User: The target is a mannose-6-phosphate isomerase-like protein of the cupin superfamily, from Alphaproteobacteria: MRLLLALAGGSLAHFELPAGAVSHAVTHRTVEELWYVVAGAARLWRRAGSEERIEPLAPGTAVTIPLGTAFQFRAEGDEPFAFVAVTMPPWPGADEAVAVEGPWTATVSAGR

The starting design is a 75-residue minibinder: STVRLTKKDFEEGFEFLKENIDDFKKGKIKEIDEAFKDAKNDEGIKKVIYIAIMYILFKENGGDVDAVKKIVDKM

Predicted structure:
Amino acid sequence: MRLLLALAGGSLAHFELPAGAVSHAVTHRTVEELWYVVAGAARLWRRAGSEERIEPLAPGTAVTIPLGTAFQFRAEGDEPFAFVAVTMPPWPGADEAVAVEGPWTATVSAGR
Amino acid sequence: STVRLTKKDFEEGFEFLKENIDDFKKGKIKEIDEAFKDAKNDEGIKKVIYIAIMYILFKENGGDVDAVKKIVDKM
């Protein structure tokens, strides 16, 4: 994750997942997020309470990650998957993400 | 929630950039803070997103509004 800017009400960040990579499955302690996909393709798993969905992501798609949502994403195809994220309130640091059990085995070593 | 943004949404974002150019130069955009409170429906989600994207484009292009317009026109 590359933090681009912090404002009073939120942060802007850029995230990129290598081609074919799978993120950690996490939930956040304090922030909710809005994503806007800028490159590549992915699948996004989200679970909130009893509701659970897996959806494809492509450039031009925006999604919400409400507070307390468990999520995991995986890049598909031969290109990196990238999105811009708004976190609300501002991103507080490395302790924000909490590991959860997700549908896929993560392939990245750190971060989200 | 999942929504699609269109070129019209980013054209609205560009109009917002022009109307609030001083805020963008300062990096303090009061209306985006207010929009965070209203990002509960598709319209509010889109507004937060297109303002954020205009801010990124503005900064990445050294504050050149004409460069941002060319990018928006190609969306």
């Amino acid at each position: 994750m590359r933090l681009l800017l912090a404002l009073a009400g939120g942060s802007l960040a850029h995230f990129e997942l290598p081609a074919g990579a799978v993120s950690h499955a996490v939930t956040h302690r304090t922030v909710e997020e809005l994503w806007y996909v800028v490159a590549g393709a992915a699948r996004l798993w989200r679970r909130a309470g009893s509701e659970e969905r897996i959806e494809p992501l492509a450039p031009g798609t925006a999604v919400t990650i409400p507070l307390g949502t468990a999520f995991q994403f995986r890049a598909e195809g031969d290109e990196p998957f990238a999105f811009v994220a708004v976190t609300m309130p501002p991103w507080p640091g490395a302790d924000e993400a909490v590991a959860v059990e997700g549908p896929w085995t993560a392939t990245v070593s750190a971060g989200r | 929630s999942t929504v699609r943004l269109t070129k019209k949404d980013f054209e609205e974002g560009f109009e917002f950039l022009k109307e609030n150019i001083d805020d963008f130069k300062k990096g303090k955009i009061k209306e985006i803070d207010e929009a965070f409170k209203d990002a509960k429906n598709d319209e509010g989600i889109k507004k937060v997103i297109y303002i954020a994207i205009m801010y990124i484009l503005f900064k990445e292009n050294g504050g050149d509004v004409d460069a941002v317009k060319k990018i928006v026109d190609k969306m």

Where do they meet?

Advisor: The site lies mostly on target strands. The binder's short N-terminal strand pairs with the backbone of target G60, A62 and T64. Its third helix lies across a largely hydrophobic surface including target L4, L5, L12, L34, Y36, V84 and V86, and its second helix reaches target L7 through G10. All structures and binding effects here are computed estimates, still to be confirmed by experiment.

User: Taking the starting binder as the reference, what does T2->P/F36->L/A52->F do?

Advisor: The variant ranks lower, with no reliable pose. In the reference, binder T2 hydrogen-bonds to target R46 and E55, F36 in the second helix covers target G9, G10, V86 and M88, and A52 in the third touches target L12. Proline lacks threonine's hydroxyl and suits strands poorly, but any of the three mutations could be responsible.

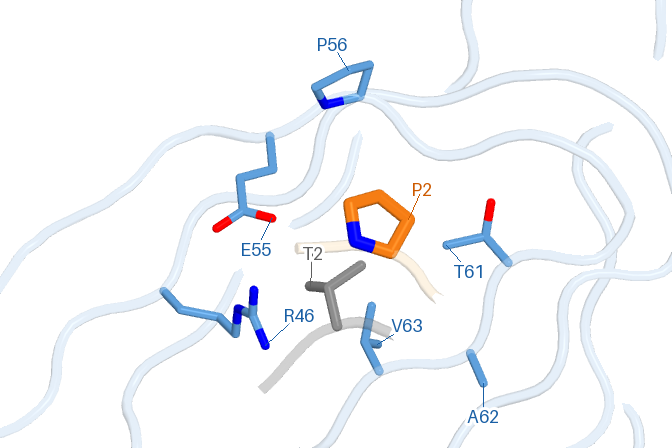
T2->P is shown near target R46, E55 and V63, with the old side chain gray, the new one orange and target residues blue. The close-ups each come from a single predicted structure, whose polar contacts are dashed; the discussion ignores those that don't recur across predictions.

User: What about T2->I/F10->L/E31->L?

Advisor: Predicted binding is weaker, and the binder's placement is uncertain. Isoleucine keeps threonine's branched shape but cannot make its hydrogen bonds to target R46 and E55. Binder F10, in the first helix, also gives up the ring that meets target Y36. Binder E31 has no stable contact to lose.

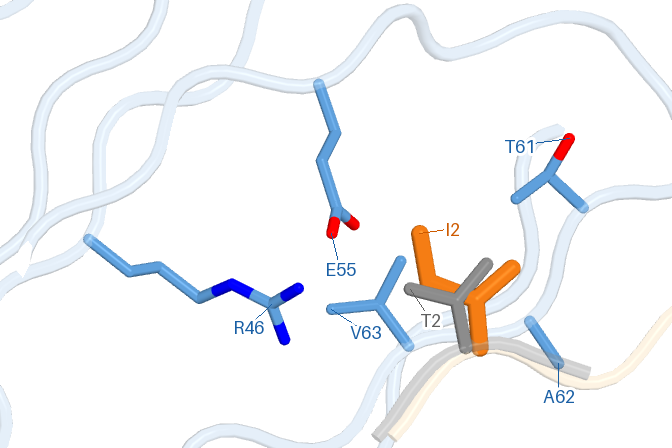
T2->I is shown with target R46, E55 and V63.

User: And E11->Q/A52->F/I56->Y?

Advisor: This is predicted to be highly advantageous, and it becomes the reference. Where binder A52 reaches only target L12, F52 spreads over target L5, L7, G10, S11, L12 and V86. A helical turn away, binder Y56 keeps target L4 and L12 and trades V84 for L5. Binder Q11 stays off the interface, and the second helix loses some contacts. The rings probably fill hydrophobic space that smaller side chains leave open, though their separate shares are unknown.

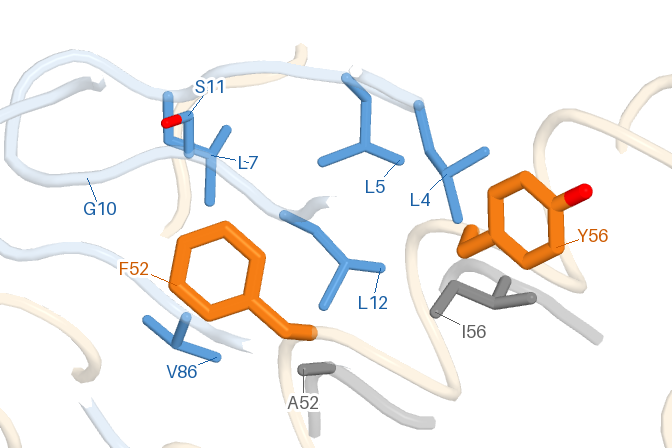
A52->F and I56->Y are shown with target L4, L5, L7, L12 and V86.

User: How does D23->L/F52->A/Y56->I compare?

Advisor: It ranks far lower and yields no trustworthy complex. Removing both rings from the third helix presumably sacrifices their packing around target L5 and L12. However, the starting design has a defined pose without them, so leucine at binder position 23, away from the interface, may also contribute.

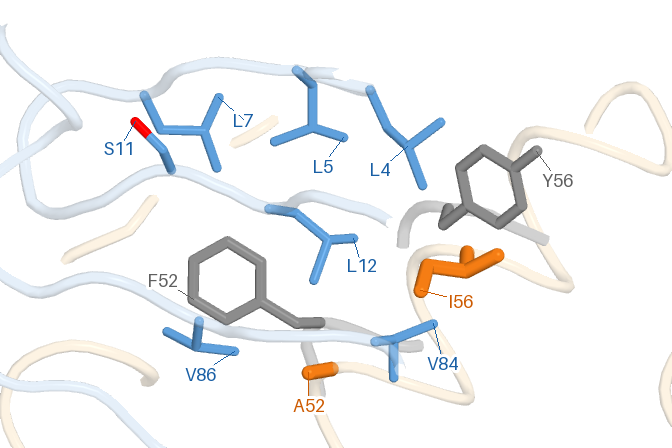
F52->A and Y56->I are shown with target L4, L5, L7 and L12.

User: What happens with I45->W alone?

Advisor: The predicted effect is negative. Binder I45, in the third helix, sits against target L34 and T64, and tryptophan extends this to A62 and V63. Meanwhile, binder V3 stops packing against target A62, and binder R4 loses a hydrogen bond to target T61. The bulky ring may crowd the neighboring strand pairing.

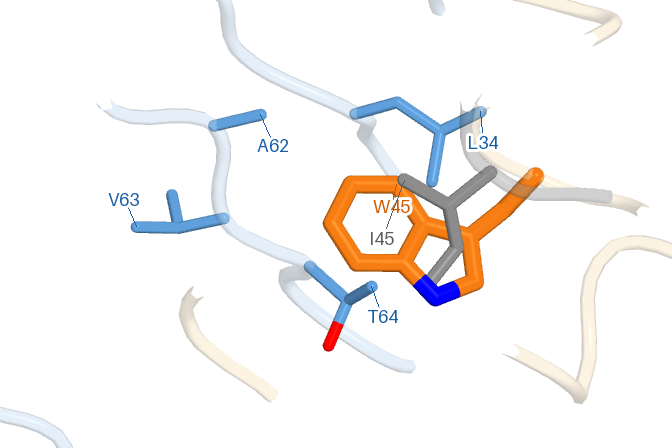
I45->W is shown with target L34, A62, V63 and T64.

User: What about S1->M/I29->V?

Advisor: Predicted binding is much weaker. Binder M1 keeps the backbone hydrogen bonds to target R46 and T64 but loses serine's packing against T64. In a binder loop, V29 loses isoleucine's marginal contact with target L7. Binder V3 also slips off target A62, while binder F36 regains target G10. These small shifts do not readily explain so large a drop.

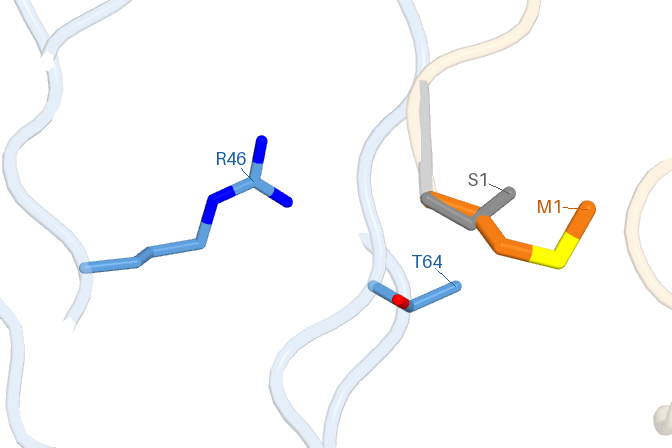
S1->M is shown beside target R46 and T64.

User: And T2->L/I53->Y?

Advisor: The pair is predicted to be severely damaging, with no dependable pose. Leucine at binder position 2 cannot hydrogen-bond to target R46 and E55. In the third helix, tyrosine may be too large for the place binder I53 occupies against target Y36. Either could account for the result.

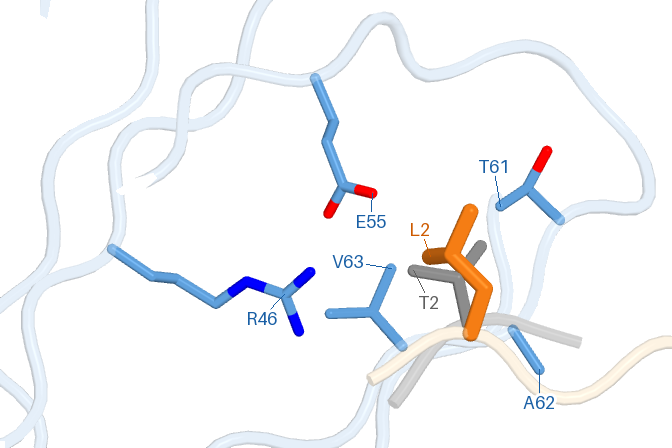
T2->L is shown with target R46, E55 and V63.

User: What does D23->E/G27->D do?

Advisor: It ranks higher, so both mutations carry forward. Binder position 23, in the first helix, remains off the target, and loop position 27 only grazes target L7 before and after. Elsewhere, binder F36 picks up target G10 and binder K59 picks up target L5. Any benefit is probably indirect, perhaps through the binder's own fold.

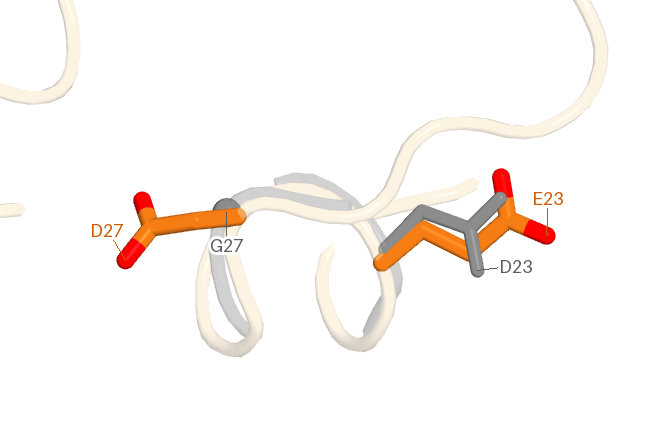
G27->D and D23->E are shown, with no target residue near enough to draw.

User: How does L5->Q/I49->A fare?

Advisor: The predicted effect is strongly negative, and no clear binding pose emerges. Binder L5, just after the strand, and I49, in the third helix, both rest on target Y36, with I49 also touching target L34. Making one polar and the other small probably strips hydrophobic cover from that tyrosine.

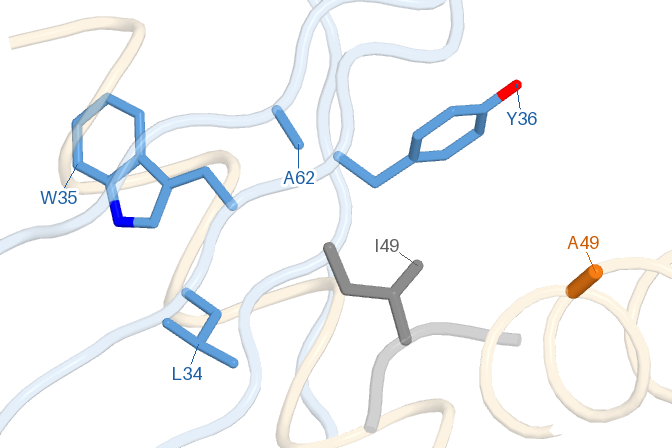
I49->A is shown near target L34 and Y36, with the variant superimposed on the earlier design's pose.

User: What about R4->Y/I53->R/Y55->W?

Advisor: This ranks far lower, again without a reliable pose. In the reference, binder R4 hydrogen-bonds to target T61 and the P59 backbone, I53 meets target Y36, and Y55 lies against target L5 and L7. The variant replaces a flexible hydrogen-bond donor, puts charge at a hydrophobic contact and enlarges a ring, so the cause is ambiguous.

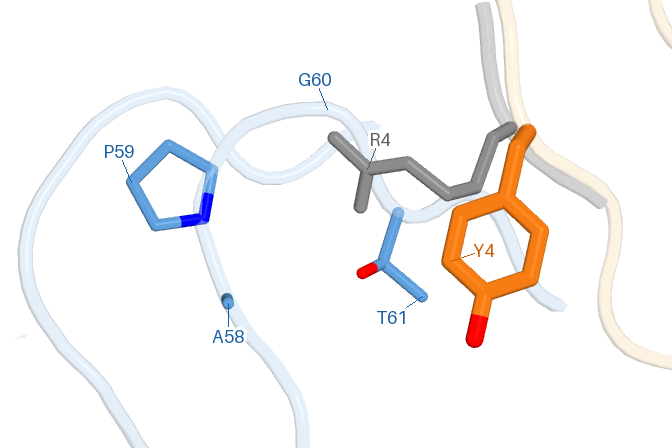
R4->Y is shown with target A58, P59, G60 and T61.

User: And R4->Y by itself?

Advisor: Predicted binding is far weaker. Tyrosine makes no lasting target contact, so binder R4's hydrogen bonds to target P59 and T61 and its packing on G60 all disappear. Binder K59 also leaves target L5. Arginine's reach and donor groups seem suited to this turn in the target, in a way a rigid ring is not.

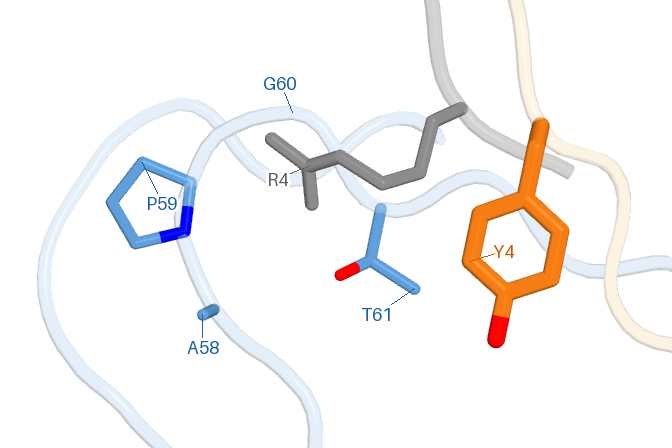
The single mutation R4->Y is shown beside target P59, G60 and T61.

User: What does S1->I/L5->F/F52->Y do?

Advisor: It is predicted to be very damaging. Binder I1 keeps its backbone bonds but stops packing against target T64. Binder F5 adds target A62 to its contact with Y36, and binder Y52 keeps phenylalanine's partners while adding a hydrogen bond to the target G10 backbone. Binder I32 and K59 lose target L7 and L5, respectively. The new contacts may come at the cost of fit, but no single mutation can be blamed.

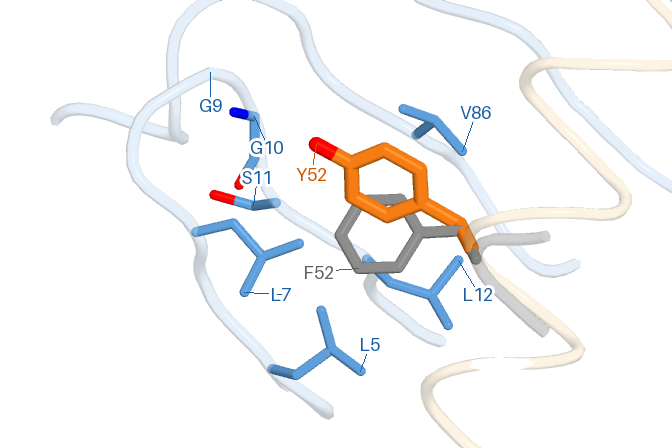
F52->Y is shown with target L5, L7, G10, L12 and V86.

User: How about N41->S?

Advisor: The predicted effect is positive, and this variant becomes the reference. Binder position 41 lies in the loop before the third helix, and neither asparagine nor serine makes a steady contact with the target. The contacts do not explain the gain, although serine might suit the loop's shape better.

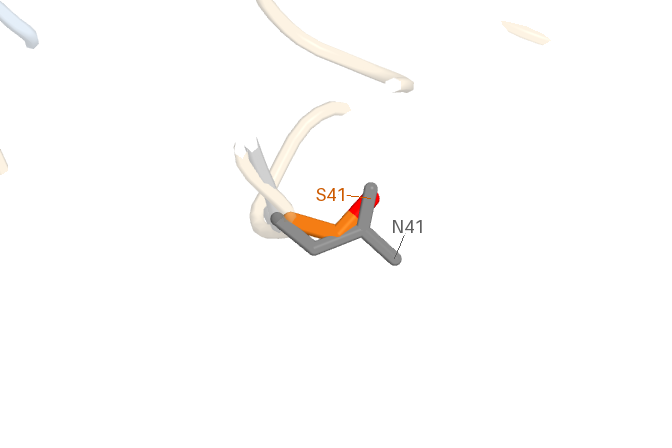
N41->S is shown, with no target residue close enough to appear.

User: And L5->F/Y56->V?

Advisor: That variant ranks much lower. Binder F5 again touches target Y36 and A62 and keeps its backbone bond to G60. Binder V56 retains target L5 and L12 but no longer reaches L4. Lost coverage at position 56 or excess bulk at position 5 could each be the cause.

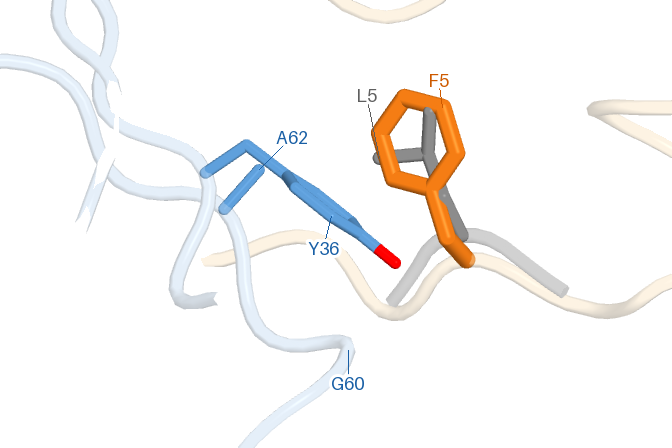
L5->F is shown with target Y36, G60 and A62.

User: What happens with F52->R?

Advisor: Predicted binding is much weaker, and the pose becomes uncertain. Binder F52 sits among target L5, L7, L12 and V86. Arginine would bring a charge into these hydrocarbon surroundings with no acidic partner among the ring's contacts, which likely explains the loss.

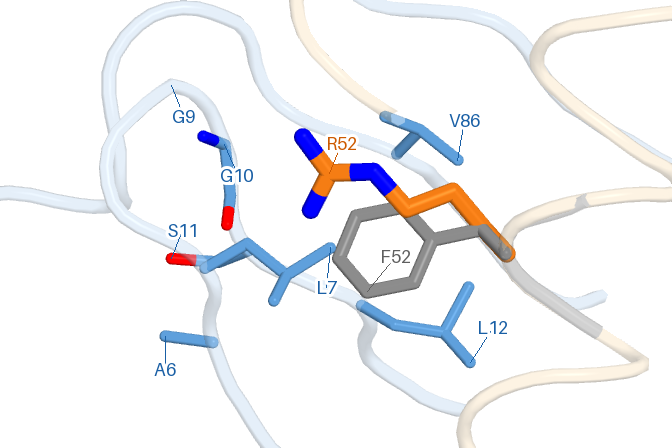
F52->R is shown near target L7, L12 and V86, with the variant overlaid on the earlier design's pose.

User: What about I53->K/K59->E?

Advisor: The predicted effect is strongly negative. Both positions in the binder's third helix lose their partners: K53 lacks isoleucine's contact with target Y36, and E59 lacks lysine's contact with target L5. Lysine may favor solvent over the tyrosine, and glutamate offers less hydrocarbon to a leucine. Their effects cannot be separated here.

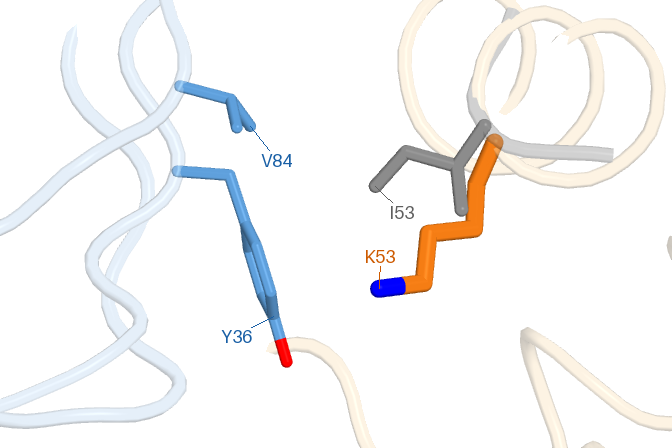
I53->K is shown with target Y36 and V84.

User: And L5->T?

Advisor: It ranks far lower. Binder T5 keeps leucine's contact with target Y36 and its backbone bond to G60, and adds another hydrogen bond to the G60 backbone. Binder F36 gains target V86, but binder I49 loses target L34. Leucine's hydrophobic shape seems to be worth more here than the added polar bond.

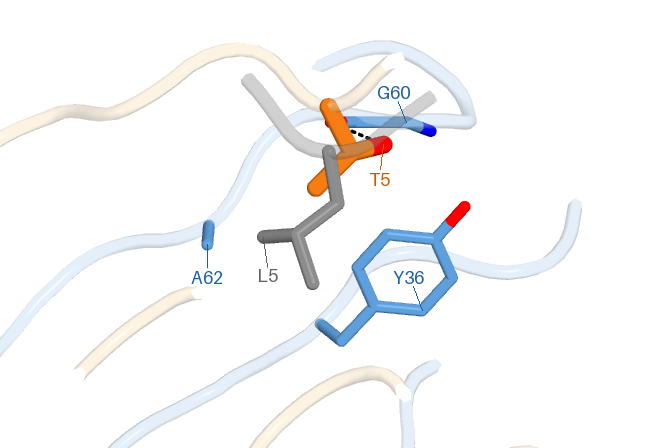
L5->T is shown with target Y36, G60 and A62.

User: How does L5->I/I49->L do?

Advisor: These swaps between isomers are predicted to be highly damaging. Binder I5 touches target Y36 and A62 but loses the backbone bond to G60. Binder L49 keeps target L34 but loses Y36, and binder K59 leaves target L5. Side-chain size is unchanged, which suggests that the position of the branch matters at one or both sites.

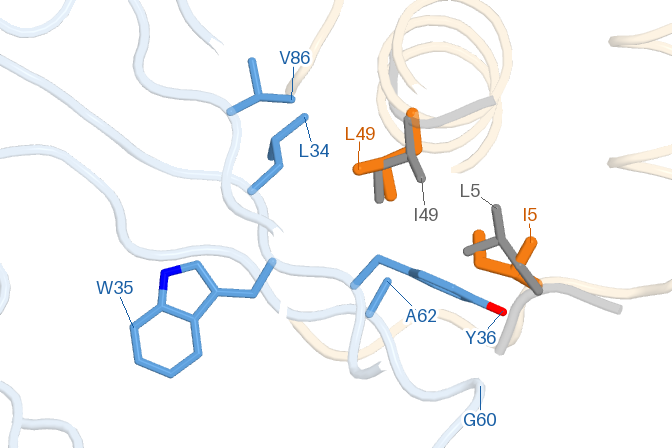
I49->L and L5->I are shown with target L34, Y36, G60 and A62.

User: Which design is best overall?

Advisor: The best carries E11->Q/D23->E/G27->D/N41->S/A52->F/I56->Y. It ranks far above the start, and its interface is predicted with confidence: STVRLTKKDFQEGFEFLKENIDEFKKDKIKEIDEAFKDAKSDEGIKKVIYIFIMYYLFKENGGDVDAVKKIVDKM

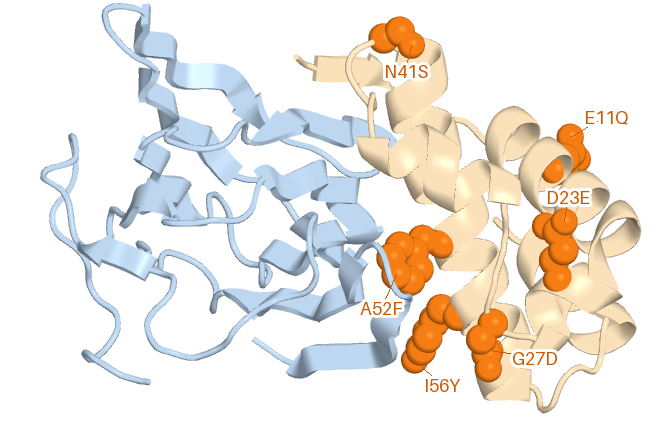
The final complex is shown with the target pale blue, the binder pale orange and side chains that differ from the start as orange spheres.

User: What does this target want from a binder?

Advisor: The predictions favor a short strand paired with target G60 through T64, beside a helix that covers the hydrophobic surface. On the binder's strand, they favor R4 for hydrogen bonds to target P59 and T61, followed by L5 against target Y36. Binder S1 and T2 also appear worth keeping, the latter for its hydroxyl near target R46 and E55, though both are changed only in combinations.

On the binder's third helix, they favor aromatic F52 and Y56 over the patch around target L5 and L12, supported by Y55. Around target L34 and Y36, they favor medium-sized aliphatic side chains, namely binder I45, I49 and I53. Polar mutations at the margins or off the interface can also help, for reasons the contacts leave unclear.

The predictions disfavor charge at binder position 52 and probably 53, tryptophan at 45, tyrosine at 4, and replacing L5. Extra contacts are not enough, since binder W45 and T5 each add some and still rank lower.